# Side-chain substitutions in a minibinder against a Hyphomicrobiales nodulation protein

The surface covered by this binder lay along two helices of a nodulation protein from Hyphomicrobiales, and on the loop joining them. It combined exposed leucine and phenylalanine side chains with many acidic residues and a few arginines.

Target sequence: MNGRSGGNNEEHGLAAALRRFPARSLQIRELSIRDESFRGMCEDFAAAEHALARADQLPSHIREERRAEFESLVEGLAAEIEQALGPTKGFI

Starting binder, 68 residues: GLTPGQREISRELAEALVRALKRGNPAHFRFAARVVRSLRRHGEDELAEILARALREARRRARERAAQ

This is the structural model for those sequences.
């Protein structure tokens, strides 16, 4: 299906998700084991963060718009990851 | 014009959105539509067409799920 699994890409995706949602670490690790689509979300999230850092290479007339677009992508992927994790288990 | 490396940055944006759209989450639809327009404004018509096609397909699949 999505057969793209490289060790470094999966590690970068997992690490990025764990950094963004440290309180959800068990759920992230469990879902990463069993859900290929979730691993893809995390990989895309890490790649988007990396690409955002490169947006500064763009010419000044497009740079701010493209940076804002990458920022929105990063946040949209984070929201997608959070949706996949589901509601936080209640502590109350 | 953009250098090849700068066009690659735009390609990464478009491709990441294509992958997100293929996962079927409608939360990306409006943002993807804005990015299509941005790519066209800056003369990146081939990338804009790729993303627009993916967006049309994702919207079609979402409508099919809602109707069933």
């Amino acid at each position: 299906m999505n057969g793209r699994s490289g060790g470094n890409n999966e590690e970068h995706g997992l690490a990025a998700a764990l950094r963004r949602f440290p309180a959800r670490s068990l759920q992230i690790r469990e879902l990463s084991i069993r859900d290929e689509s979730f691993r893809g979300m995390c990989e895309d999230f890490a790649a988007a963060e990396h690409a955002l850092a490169r947006a500064d290479q763009l010419p000044s007339h497009i740079r701010e718009e493209r940076r804002a677009e990458f920022e929105s992508l990063v946040e949209g992927l984070a929201a997608e990851i959070e949706q996949a994790l589901g509601p936080t288990k209640g502590f109350i | 014009g953009l250098t090849p490396g700068q066009r690659e940055i735009s390609r990464e944006l478009a491709e990441a959105l294509v992958r997100a759209l293929k996962r079927g989450n409608p939360a990306h639809f409006r943002f993807a539509a804005r990015v299509v327009r941005s790519l066209r404004r800056h003369g990146e018509d081939e990338l804009a067409e790729i993303l627009a096609r993916a967006l049309r397909e994702a919207r079609r699949r979402a409508r099919e799920r809602a109707a069933q």

In the starting model, the binder's first helix ran from target P59, past F70 and L73, to D44. Its second helix followed target E80, S72, E69 and E65. All structures and binding outcomes here were computational estimates, and none was measured in an experiment.

Every substitution was in the binder. Each variant was built from and compared with the reference, meaning the best design up to that point.

## R23→I + R34→Q + E44→S

This combination was predicted to be severely damaging and was discarded. Binder R23 had rested against target M41 and formed salt bridges with D44 and E80, which isoleucine cannot do. Binder R34 only grazed target S72, and binder E44 had no consistent partner. The variant could not be placed reliably, so the cause remained uncertain.

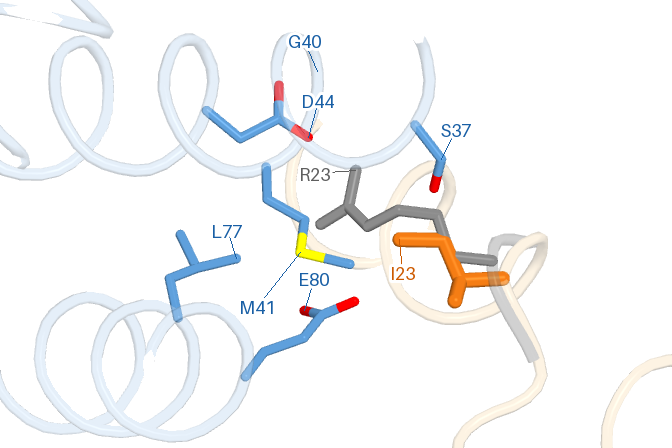
R23→I overlaid on the earlier pose, with the old side chain gray, the new one orange, and target residues including M41, D44 and E80 blue. In every panel, a dashed line is a polar contact in that particular model; the text counts only contacts that most of the models share.

## I9→L + L13→N + S38→N

Predicted affinity decreased sharply, and the reference stood. Binder I9 and L13 had both covered target F70, while binder S38 hydrogen-bonded to target E65, R66 and E69. No trustworthy pose emerged. Putting a polar amide on the greasy patch at F70 and L73 was a plausible cost, although L13→N was not tested alone.

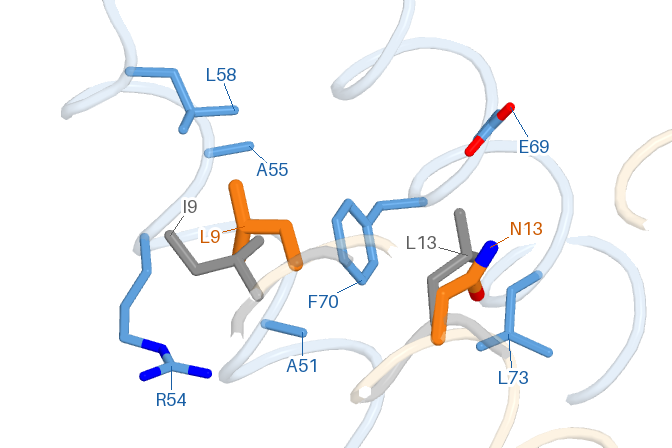
I9→L and L13→N near target L58, F70 and L73.

## Q6→L + R34→W

The pair was predicted to be strongly deleterious and was dropped. Binder Q6 had lain against target L58 and P59 and hydrogen-bonded to the backbone of Q57. A leucine side chain cannot make that bond, and tryptophan added bulk to the second helix. With the binding mode unresolved, neither could be singled out.

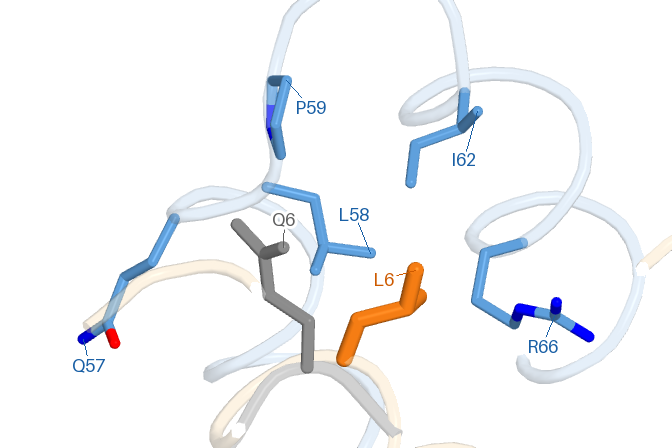
Q6→L beside target Q57, L58 and P59.

## E12→Q + F31→L

These substitutions were predicted to be advantageous, and the variant became the reference. Binder L31 touched the same target residues as the phenylalanine had, E69, S72 and L73, so an aromatic ring appeared unnecessary. Binder Q12 gave up the salt bridge to target R54, while binder L13 gained contact with target R66. Some hydrogen bonds elsewhere disappeared, and the contacts did not clearly explain the gain.

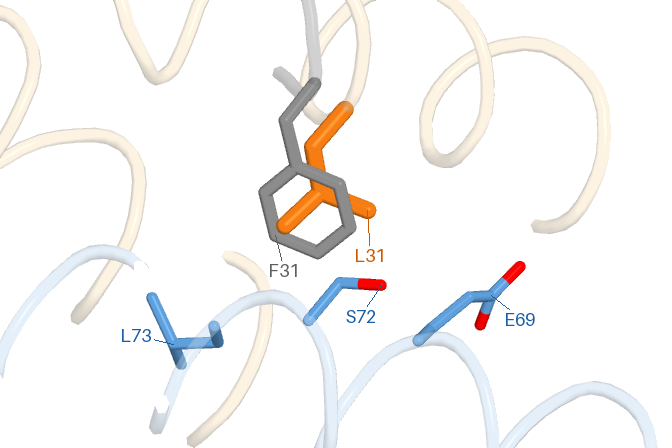
F31→L against target E69, S72 and L73.

## L39→K + H42→R

Predicted affinity decreased, so neither was kept. Binder H42 had contacted target I62 and hydrogen-bonded to E65. Arginine formed a salt bridge with E65 but lost I62, and both new positive charges sat near target R66. Binder S38 also lost its bond to R66. Repulsion may have outweighed the new ion pair.

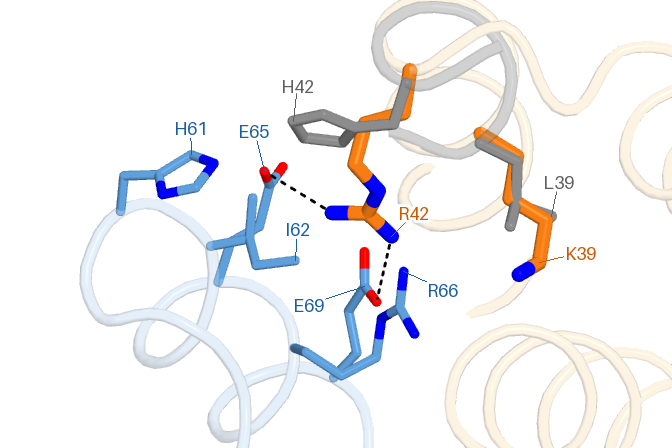
L39→K and H42→R near target I62, E65 and R66.

## S10→L + L31→I + V35→A

Together these were predicted to be very harmful, leaving the reference unchanged. Binder L10 traded a hydrogen bond to target R66 for nonpolar contact. In the second helix, I31 no longer reached target L73, and A35 lost the valine's contact with target E69. Branching close to the backbone at 31 and a shorter side chain at 35 probably left this helix less well seated.

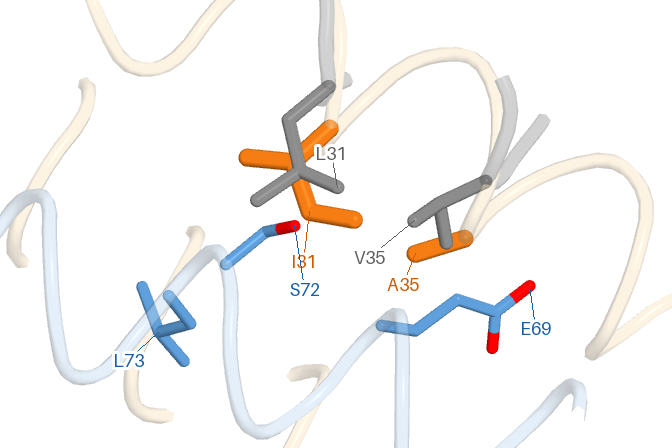
L31→I and V35→A facing target E69, S72 and L73.

## L13→M + L31→H + H42→K

This variant was predicted to be deleterious and was set aside. Binder M13 kept target E69 and F70 but lost R66. Binder H31 hydrogen-bonded to the backbone of target E69 but gave up L73. Binder K42 paired with target E65 and E69 while approaching the like-charged R66. The new polar bonds apparently did not make up for that repulsion and the lost packing.

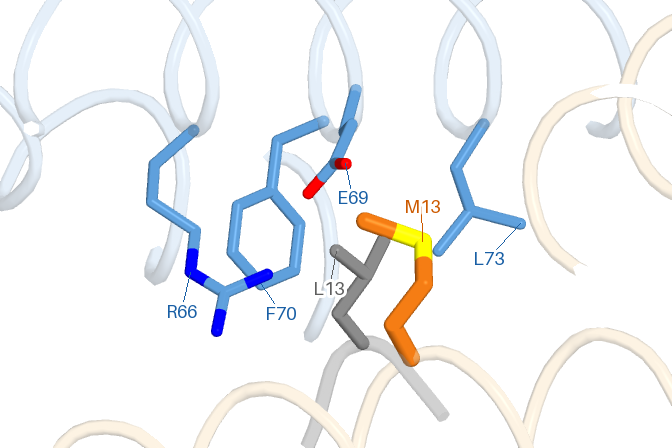
L13→M among target R66, E69, F70 and L73.

## R23→Q + S38→P + R41→Q

A large decrease in predicted affinity ruled out this set, which yielded no dependable pose. The glutamines removed the charges that had paired binder R23 with target D44 and E80, and binder R41 with target E65. Proline removed the hydroxyl that bonded to target R66 and E69, and it may also have distorted the second helix.

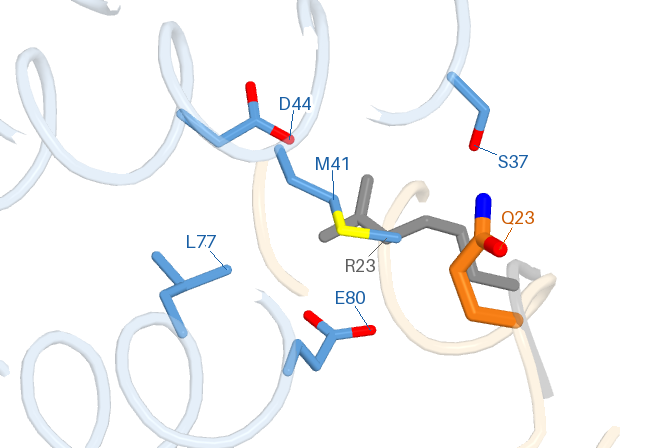
R23→Q superimposed on the earlier pose, near target M41, D44 and E80.

## L31→M

On its own, this substitution was predicted to be harmful, and leucine stayed. Methionine still touched target E69 and S72 but missed L73, and new hydrogen bonds elsewhere did not compensate. Isoleucine and histidine had missed L73 too, suggesting that shape at this position mattered beyond hydrophobicity alone.

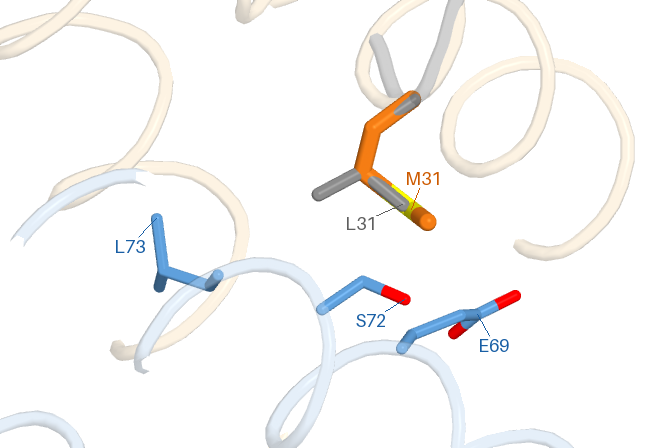
L31→M next to target E69, S72 and L73.

## R23→T

The change was predicted to be neutral and was not carried forward. Threonine lost target M41 and the salt bridges, but lay against target E80 and hydrogen-bonded to it. Binder Q6 and Q12 also gained bonds to target Q57 and R54, respectively. Arginine was therefore replaceable, which cautioned against blaming its lost charge alone for the earlier drops.

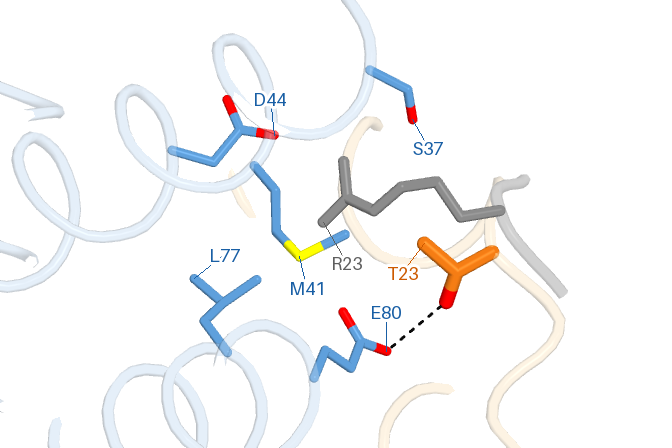
R23→T near target M41, D44 and E80.

## A16→I

Predicted affinity increased, making this variant the new reference. The binder's alanine had only brushed target L73, whereas isoleucine reached D44, A47, A48 and L73. The small target alanines presumably left room for a larger hydrophobic side chain to span both target helices. As the only substitution, it could take the credit.

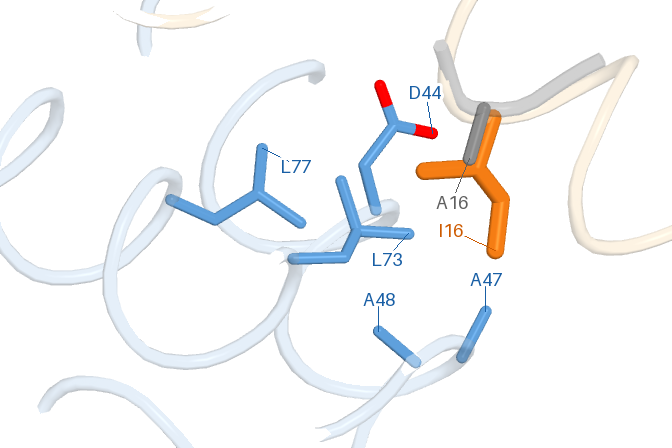
A16→I among target D44, A47, A48 and L73.

## L13→V + R23→Y + H42→V

The trio was predicted to be highly damaging and was rejected. Binder Y23 made reasonable contacts, lying against target M41, L77 and E80 and hydrogen-bonding to D44. However, binder V13 retained only target F70, binder V42 lost target I62 and E65, and binder I16 lost target D44. The short valines may have left too much surface uncovered.

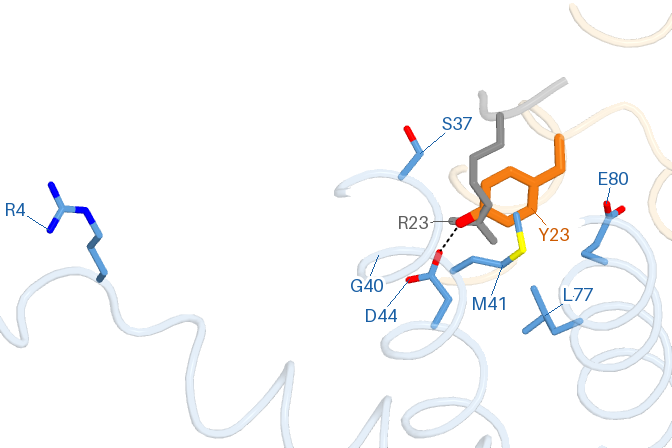
R23→Y beside target M41, D44, L77 and E80.

## I9→M + R23→Q + H28→V

Predicted affinity fell steeply, and none of these was retained. Binder M9 kept target L58 and F70 and added R54 and A55. At the other end, binder Q23 made only glancing contact, and V28 lost the histidine's contacts with target G76, L77 and E80. Binder N25 also let go of target Q83, so loosening of that end was the likelier explanation.

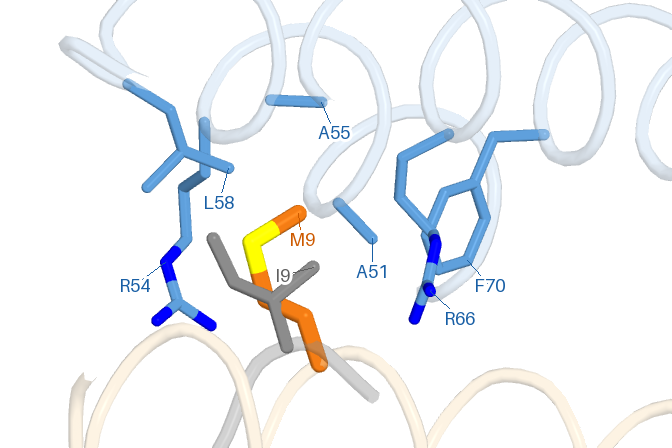
I9→M near target R54, A55, L58 and F70.

## Q12→N + S38→H + H42→F

This set was predicted to be markedly deleterious, so the reference held. Binder position 12 remained peripheral. Binder H38 lost the serine's hydrogen bonds to target E65, R66 and E69, while F42 found no lasting partner. Binder S10 and L13 also lost target R66. The rings seemed poorly suited to this charged patch.

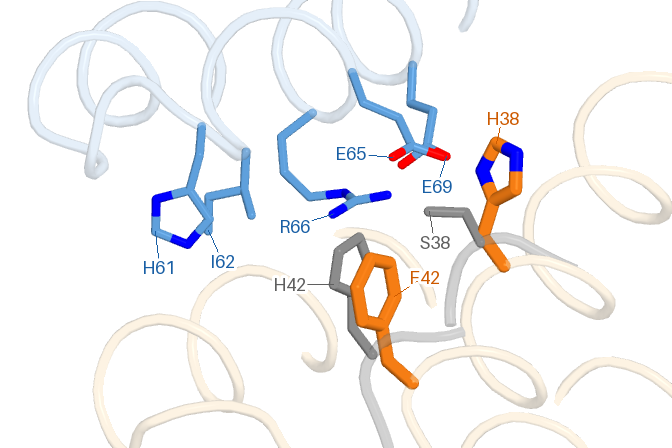
S38→H and H42→F facing target I62, E65, R66 and E69.

## R19→Y + V35→R + H42→N

These were predicted to be very harmful and went no further. Binder Y19 lost the salt bridge to target D44, and binder N42 made no stable contact. Binder R35 paired with target E69 but brought a positive charge close to R66. That repulsion and the lost polar contacts could each have contributed.

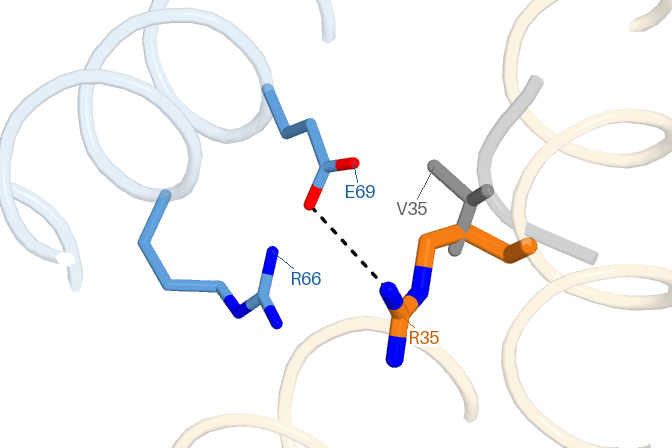
V35→R near target R66 and E69.

## S10→V + Q12→A + K22→R

The combination was predicted to be beneficial and became the reference. Binder V10 lost the hydrogen bond to target R66 and only skimmed L58, I62 and R66. Binder A12 scarcely met the target, and R22 had no regular partner. The gain may have been indirect: binder E8 formed a salt bridge with target R54, L2 regained target P59, and Q6 bonded again to the target Q57 backbone. No single substitution could be credited.

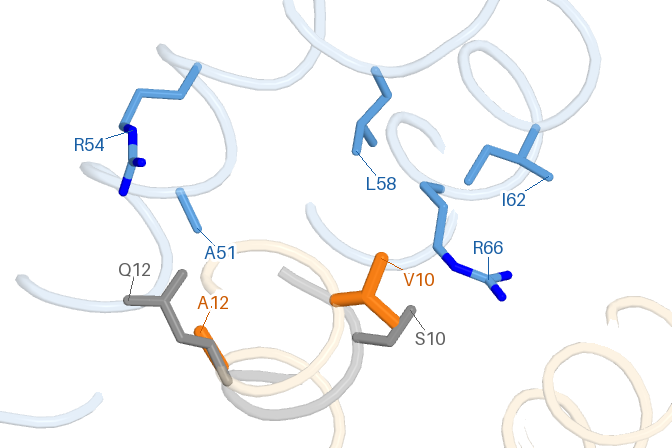
S10→V and Q12→A near target A51, R54, L58, I62 and R66.

## R34→Y + R41→M

The pair was predicted to be tolerated, with no clear gain, and was not adopted. Methionine at binder position 41 lost the salt bridge to target E65. Binder Y34 hydrogen-bonded to that same glutamate and lay against target E69, so the changes may have offset each other.

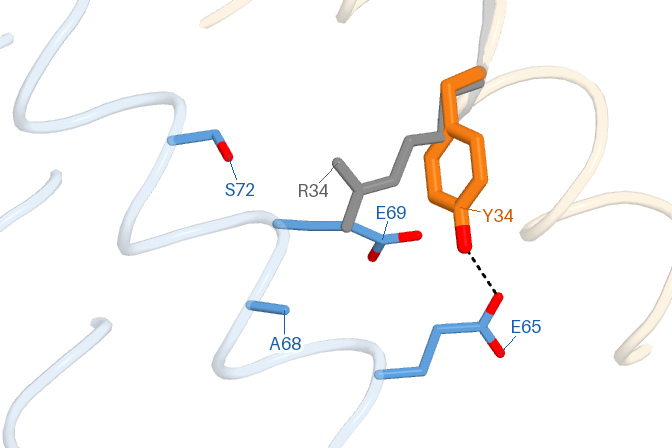
R34→Y beside target E65, A68, E69 and S72.

## I16→A + L31→D + L39→F

Predicted affinity decreased, and the reference was kept. Reverting binder position 16 gave up contact with target D44, A47 and A48, consistent with the earlier predicted benefit of isoleucine. Binder D31 hydrogen-bonded to target S72 but lost L73. New contact between binder F39 and target R66 apparently could not offset the lost hydrophobic coverage.

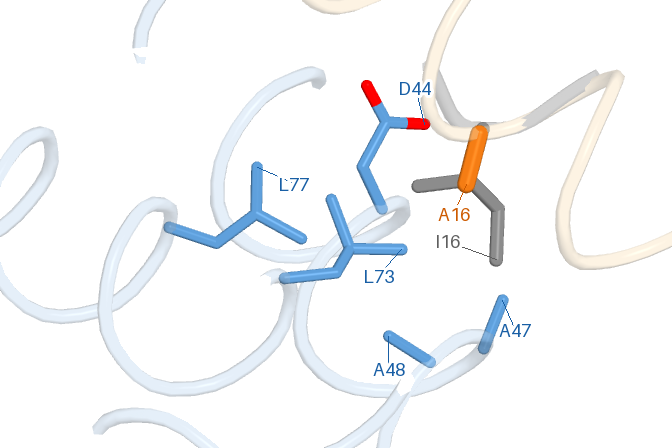
I16→A facing target D44, A47, A48 and L73.

## The final design and what the predictions favor

The best design carried S10→V + E12→A + A16→I + K22→R + F31→L relative to the start. Its predicted binding was far better than the starting binder's, and its interface was modelled with confidence.

Final sequence: GLTPGQREIVRALAEILVRALRRGNPAHFRLAARVVRSLRRHGEDELAEILARALREARRRARERAAQ

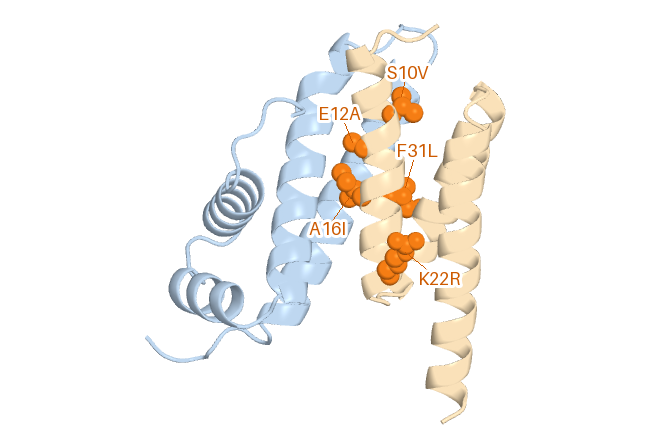
The final complex, with the target pale blue, the binder pale orange, and side chains differing from the start shown as orange spheres.

The predictions favor a hydrophobic center, with binder I9 and L13 over target F70, and binder I16, L17 and L31 around target L73. The clearest evidence supported isoleucine at 16, reaching target A47 and A48, and leucine at 31, where every later replacement lost L73.

Around that center, they favor matched polar groups: binder Q6 at the target Q57 backbone, R19 at target D44, H28 at target E80, a small serine at 38 by target R66 and E69, and H42 at target I62 and E65. These preferences came from combined substitutions and were less certain. Binder position 23 accepted arginine or threonine, both bonding to target E80, and the salt bridges from positions 12 and 41 could be given up in the combinations tried.

The predictions argue against extra positive charge near target R66, shorter or polar side chains in the hydrophobic center, and bulky residues or proline at binder position 38.